A binder for this site on the transcobalamin-like C-terminal domain-containing protein from Leptonema illini has to solve a problem of mixed chemistry. The surface is mostly loops, with methionine, leucine, proline and tryptophan lying among charged side chains and exposed backbone. Covering the greasy parts is favorable, but any polar group that loses its water along the way needs a new partner.

The target sequence, possibly a single domain of the protein, was: MQPIRIILTGLIALTLLQCGKEPSAPQTSGEVTVEITGKTLTGTIVSGATLLETMDKLKAAGQIQFEASGTGEMTMVDSLNGQKNEGAGDTKRNWLYAHNGKLSPLGIGQLKLNPGDRITWCFVLWQDRESCK

The starting binder was a nanobody: QVQLVESGGGLVQAGGSLRLSCAASGFEFGNTPAHWYRQAPGKEREWVAAIGGFEYTGHYADSVKGRFTISRDNAKNTVYLQMNSLKPEDTAVYYCNVPFLKGNGNEYRYWGQGTQVTVSA

The predicted pose of the binder on its target:
Amino acid sequence: MQPIRIILTGLIALTLLQCGKEPSAPQTSGEVTVEITGKTLTGTIVSGATLLETMDKLKAAGQIQFEASGTGEMTMVDSLNGQKNEGAGDTKRNWLYAHNGKLSPLGIGQLKLNPGDRITWCFVLWQDRESCK
Amino acid sequence: QVQLVESGGGLVQAGGSLRLSCAASGFEFGNTPAHWYRQAPGKEREWVAAIGGFEYTGHYADSVKGRFTISRDNAKNTVYLQMNSLKPEDTAVYYCNVPFLKGNGNEYRYWGQGTQVTVSA
């Protein structure tokens, strides 16, 4: 059974009915894809929302569990779906993510998303980080 | 032992420029991402810029985009922040940070002591 894809783009025509102030750009809303170890989830975002905000919404909806330390732009994921980072060492696996097929150098509170973006979470050794796409 | 040492801060007039350096010892930056943060008095520490390890692409907070440039020189084991068109609101202590050490994806405790940047009106 395929899920019904409701693209909550916030119809462009509706955003054109806003009050007479000159908007710098219409806000776009839509879907982002978050894949975690082969399981694909869909988040709804407004363009420019952070990955942290998206992860928080998925957690509040019961679709993922994650624990993090720090706040805002300093946020670091400590565990995802019950799997903690293993820590330092060449034989240790830790959580990393790719943004649109490319390993991200940003924290989840720093990366801003647009509709259509894809996030892939990988639990890998540092030497295998390029496999995270 | 991993150390990060920031330098290059100082007092500058608005519109001026400074280049900050972050020299690493005890590890090589190599293909590891590096970040700059800043903290003004009475404010939370905020992210400023990041440079990726593979493509060396700079990423910037909106407040500094177009004015600041992050770069790296792996031969000198150093990351730089070129700050142009400085404004009084850029006044802060600037820190470099490496969130992804080789073999440790989550070692965020490596912060330098910071370097003070003060921009006068």

Residues are numbered sequentially along each chain, not by an antibody scheme. All structures and outcomes here were computed, and none was confirmed by experiment. Each variant was made from the best design so far, called the parent sequence.

The first variant combined P33W in CDR1 with F100Y and Y108F in CDR3, and it ranked far lower. Binder P33 had rested against target P105, while the two CDR3 residues had no steady partner. The altered nanobody could not be placed reliably, so there were no new contacts to interpret.

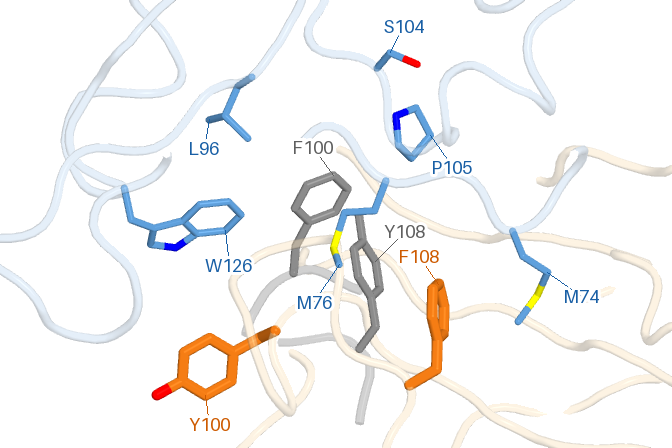
An overlay shows F100Y and Y108F near target M74, M76, L96 and W126, with old side chains in gray, new ones in orange and target residues in blue. These views use one predicted model apiece and draw its polar contacts as dashes; some don't hold up in repeat predictions, and the text doesn't count them.

Pairing H35V in CDR1 with Y108W gave a much poorer predicted binder. Binder H35 had made a hydrogen bond to the backbone of target P105, which a valine side chain cannot do. That loss is a plausible cause, although no dependable complex emerged and the added tryptophan may also have mattered.

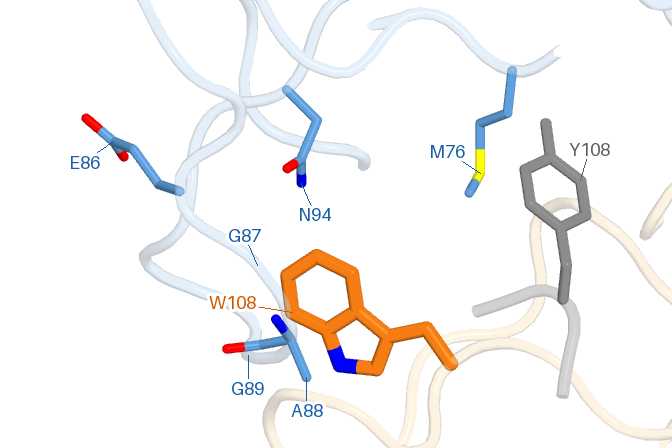
Y108W is overlaid beside target M76, A88, G89 and N94.

With E55A in CDR2 and F100K, predicted affinity fell sharply. Binder E55 had lain against target K102, so the variant removed an acid beside a lysine while adding a positive charge in CDR3. Either could have hurt, and the binding geometry became too uncertain to tell.

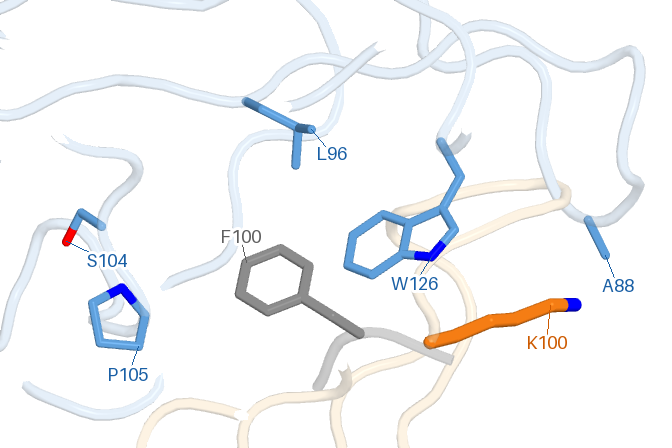
An overlay places F100K among target L96, S104, P105 and W126.

The modelled interface deteriorated badly under N31W, P33R and G103H. Binder N31 had only grazed target W126 and R129, but P33 had met target P105, and G103 in CDR3 had shared a backbone hydrogen bond with target G89. No credible arrangement remained, perhaps because the larger side chains crowded these close approaches.

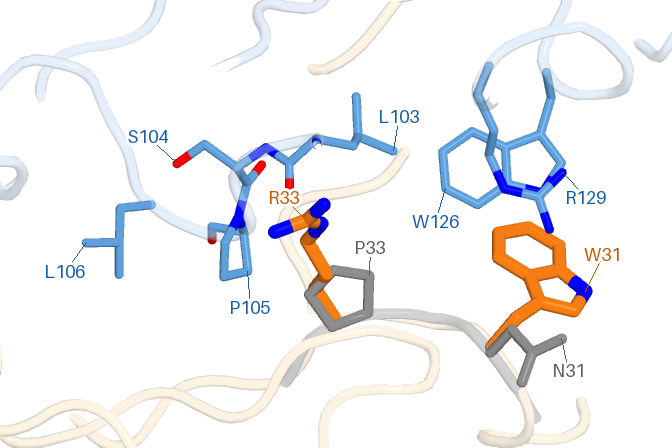
N31W and P33R are superposed near target P105, W126 and R129.

A variant carrying N31D in CDR1 and N106F in CDR3 ranked higher and became the parent sequence. Aspartate is about the size of asparagine but negatively charged, and binder D31 turned a glancing contact into a salt bridge with target R129. Binder N106 had leaned on target M76, whereas F106 found no steady partner. The salt bridge is the more visible explanation, though the substitutions were not tested separately.

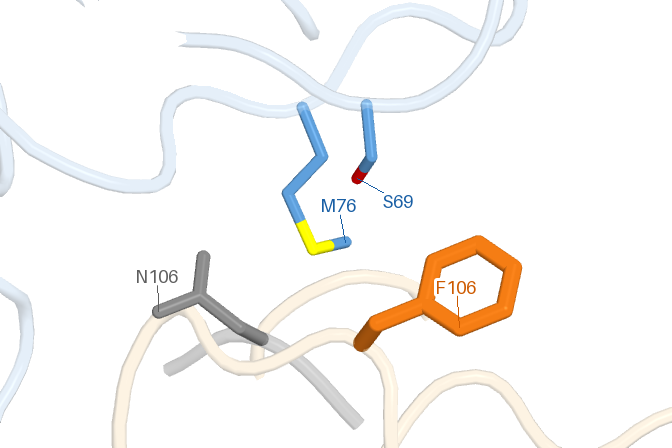
N106F appears in an overlay with target S69 and M76.

Next came E55Q, N104M and R109V, which together ranked far lower. In the parent sequence, binder E55 formed a salt bridge with target K102, and R109 in CDR3 hydrogen-bonded to the backbone of target M74 while lying against M76. Binder N104 had no consistent contact. Glutamine lacks the charge for that bridge and valine has no side-chain donor, which may explain why the variant had no well-defined placement.

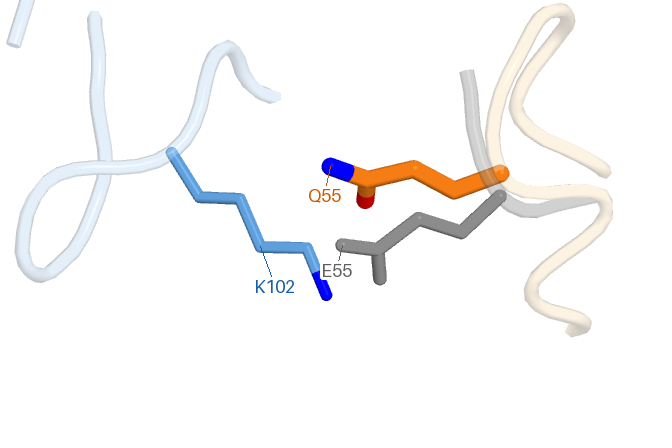
E55Q is shown beside target K102.

Predicted affinity dropped steeply with D31E, P33L and A50L. Binder D31 had paired with target R129, P33 had sat on target P105, and A50 in CDR2 had brushed target P105 and L106. Each replacement kept the broad chemical character but added size. Crowding is a reasonable guess, with no trustworthy structure to check it against.

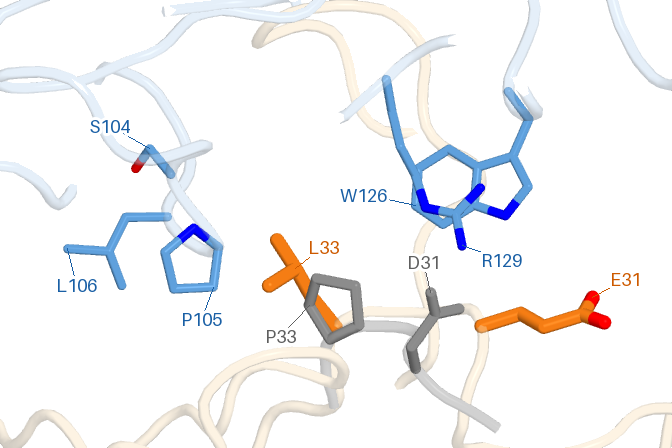
P33L and D31E are overlaid near target P105, L106, W126 and R129.

The combination of D31Y, F54K and R109W was also a far poorer predicted binder. Binder Y31 only skimmed target R129, giving up the salt bridge. In CDR2, F54 had rested on target R129 and E130, but K54 hardly reached E130. Binder W109 lay against target M74 without arginine's hydrogen bond or its contact with M76. The whole nanobody shifted, and its F100 lost a contact with target P105 that the parent sequence had made.

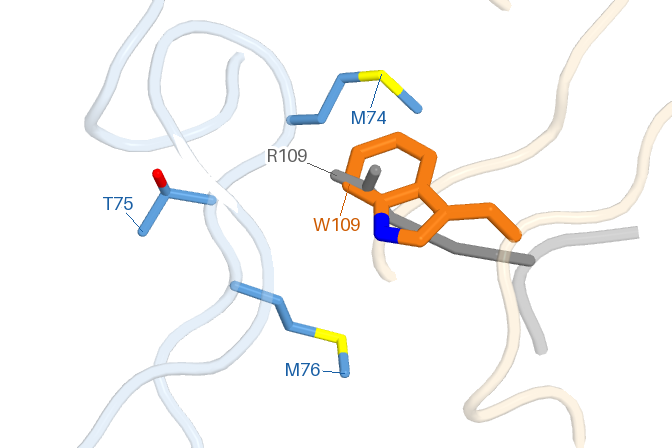
R109W is drawn with target M74, T75 and M76.

Substituting P33Y and H35E together made the modelled interface much worse. Both original residues had engaged target P105, one through nonpolar contact and the other through a hydrogen bond to its backbone. A charged glutamate cannot donate to a backbone carbonyl as histidine can, a possible reason why no reliable binding mode was found.

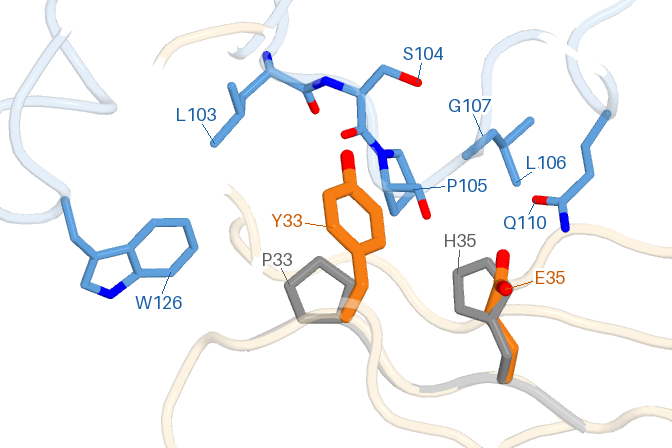
An overlay shows H35E and P33Y around target S104, P105, L106 and Q110.

The neighboring CDR1 substitutions D31S and T32Y lowered predicted affinity. Binder Y32 settled against target W126, which threonine had only grazed, but S31 exchanged the salt bridge for faint contacts with target W126 and R129. The added aromatic contact apparently did not repay the lost charge pair.

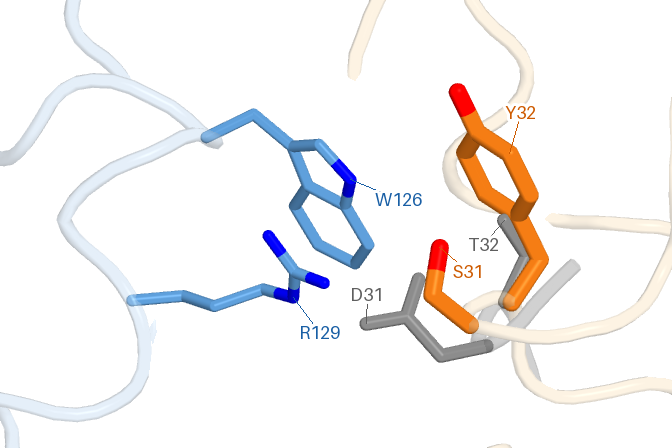
D31S and T32Y are shown with target W126 and R129.

With P33F, F54E and N104F, the modelled interface improved, and all three entered the parent sequence. Where proline had reached only target P105, binder F33 spread across target L103, S104, P105 and W126. A flat, nonpolar ring is a natural partner for such a patch and is the likeliest source of the gain, though it was not isolated. Binder F104 made only light contact with target A88 and N94. There were apparent costs too: E54 gave up phenylalanine's packing and put a negative charge near target E130, and binder F100 lost its contact with target P105.

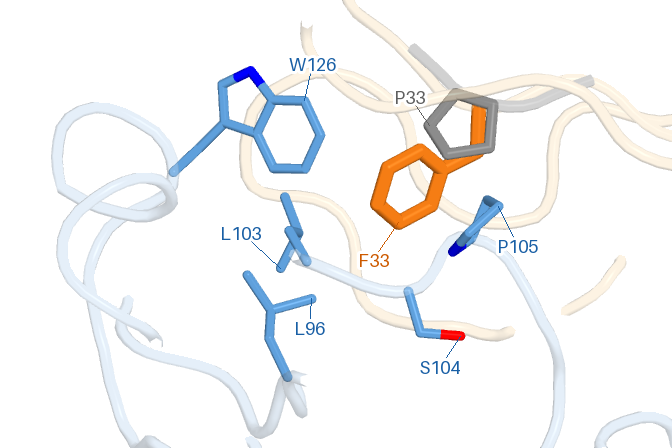
P33F is shown among target L96, L103, S104, P105 and W126.

On this background, H35V with F100W ranked far lower. Binder F100 had scarcely met target N94, whereas W100 pressed against N94 and L96. Binder T32 also gained contact with target W126, as did binder K102 with target D90. However, V35 lost the hydrogen bond to the backbone of target P105. The result suggests that extra packing could not replace that well-placed polar interaction.

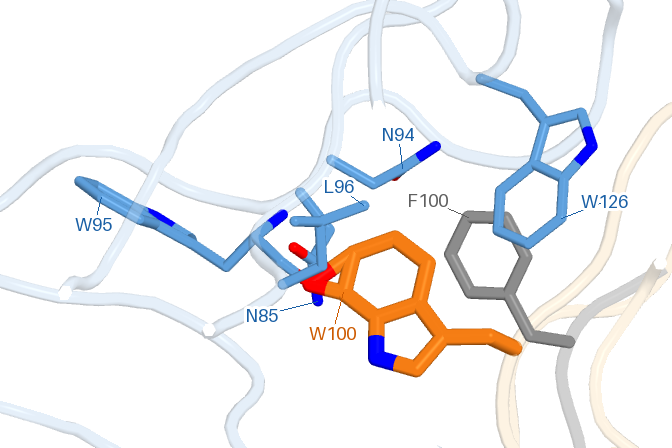
F100W is drawn near target N85, N94, L96 and W126.

A large fall in predicted affinity followed E54H and Y108I. Binder H54 removed the like-charge pairing with target E130 but made no lasting contact. Binder Y108 had covered target M74 and M76, and the shorter isoleucine held neither. Methionines pack well against aromatic rings, so this loss probably outweighed any relief from repulsion.

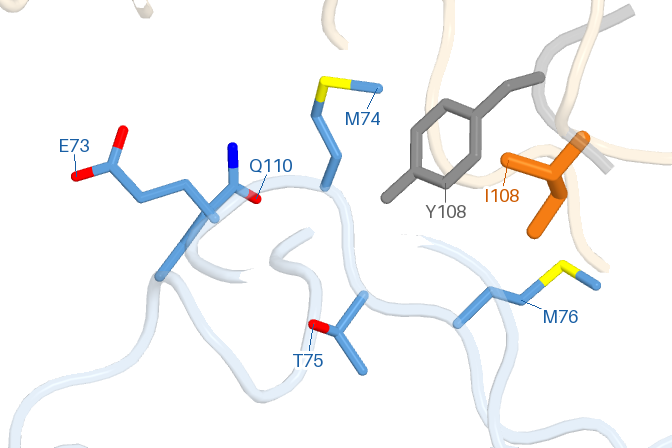
Y108I appears beside target E73, M74, M76 and Q110.

The variant with F33N and G52I was a much weaker predicted binder. It replaced the ring spanning target L103 through P105 and W126 with a small amide, and added a branched side chain in CDR2 where glycine had just reached target P105. Lost packing and new crowding could both have contributed, but the complex was too uncertain to show either.

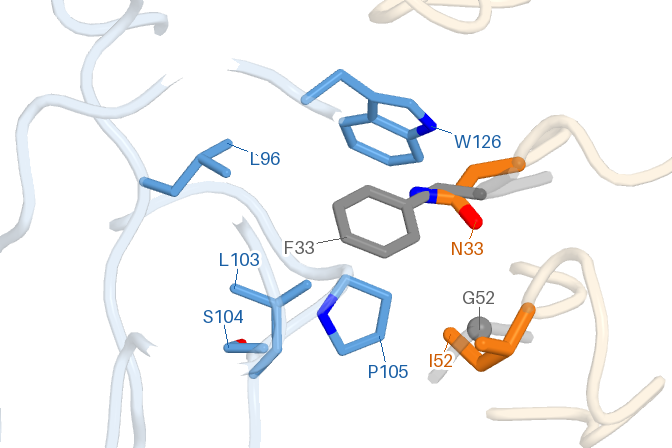
F33N and G52I are shown near target L103, S104, P105 and W126.

When T32F was paired with F33Q, the modelled interface deteriorated severely. Binder Q33 kept contact with target P105 and formed a hydrogen bond to the backbone of S104, but let go of L103 and W126. Binder F32 touched target W126 as lightly as threonine had, and the nanobody moved. Neither the new bond nor a ring one position away seemed able to stand in for F33.

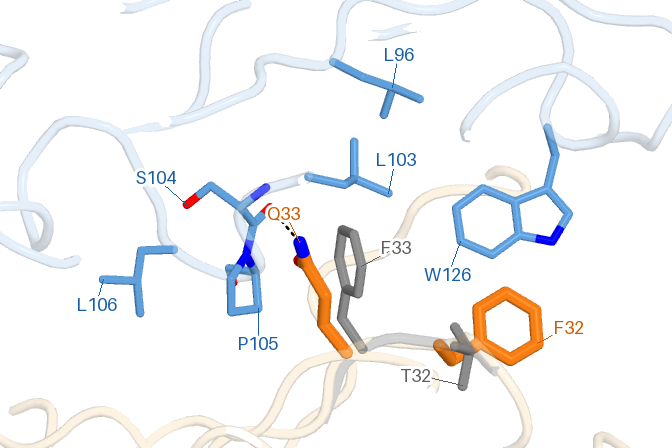
F33Q and T32F are drawn with target L103, S104, P105 and W126.

Together, D31W, F33L and F106M ranked far below the parent sequence. Binder W31 lost the salt bridge and merely brushed target W126 and R129, while L33 reached only target P105, suggesting that hydrophobicity without the ring's breadth was insufficient. Binder F106 lay on target M76 in this parent sequence, and M106 preserved that contact, making it the least obvious culprit.

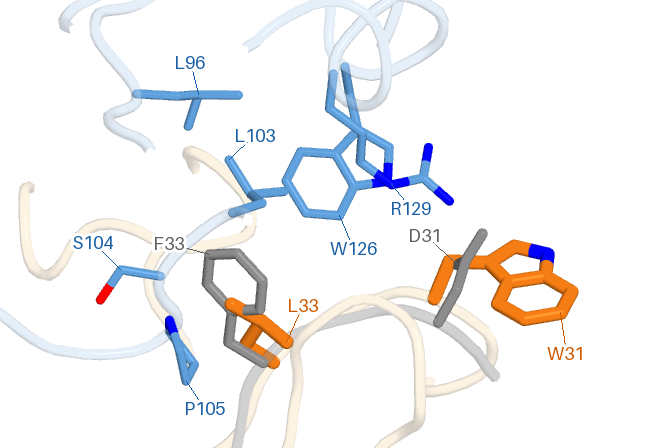
F33L and D31W appear near target L103, P105, W126 and R129.

Predicted affinity rose with T57D in CDR2 and L101G in CDR3, and both were kept. Neither original residue had held a steady contact. Binder D57 now lay against target K102 and formed a salt bridge with it, while G101 lightly touched target W126. The new charge pair may have driven the gain, or glycine may have let CDR3 settle differently. Binder D31 meanwhile lost its salt bridge to target R129, so that pairing was not indispensable.

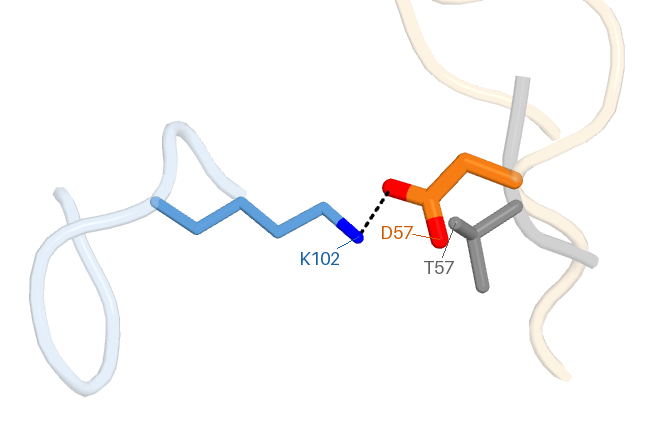
T57D is shown beside target K102.

That variant was the best design overall and ranked far above the start, with a confidently predicted interface. It carried N31D, P33F, F54E, T57D, L101G, N104F and N106F.

Its sequence was: QVQLVESGGGLVQAGGSLRLSCAASGFEFGDTFAHWYRQAPGKEREWVAAIGGEEYDGHYADSVKGRFTISRDNAKNTVYLQMNSLKPEDTAVYYCNVPFGKGFGFEYRYWGQGTQVTVSA

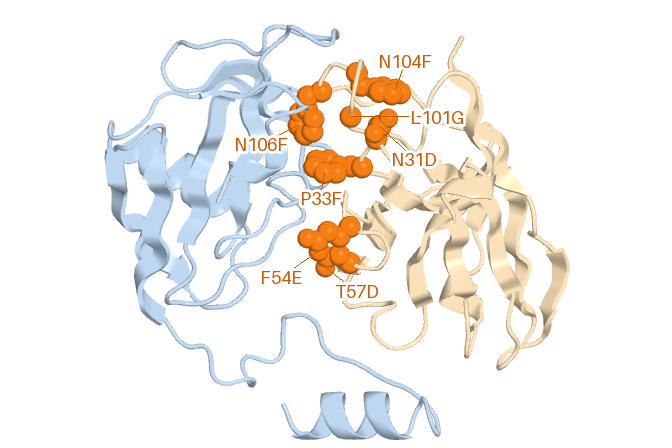
The whole final complex shows the target in pale blue and the binder in pale orange, with side chains that differ from the start as orange spheres.

The predictions favor a binder built around target P105, with phenylalanine at binder position 33 covering it and the nearby L96, L103, S104 and W126, and histidine at 35 bonding to its backbone. Binder F100 and K102 add packing on target W126, and H59 on target P105 and L106, while binder F106 and W111 cover target M76 and M74, respectively. The framework also contributes through Y37 with target Q110 and W47 with target E73, L106 and Q110, though these positions were never varied.

Around that center, the predictions favor short acidic side chains: binder D57 facing target K102, D62 facing target K112, and D31, which ended with a backbone hydrogen bond to target W126. Binder E54 beside target E130 may simply have been carried along. The changes to avoid are replacing binder H35, exchanging F33 for a smaller or polar residue, and removing the ring at 108. Variants that neutralized E55, replaced R109 or enlarged A50 or G52 were also much poorer predicted binders. Since every variant changed several residues, each of these preferences remains an inference.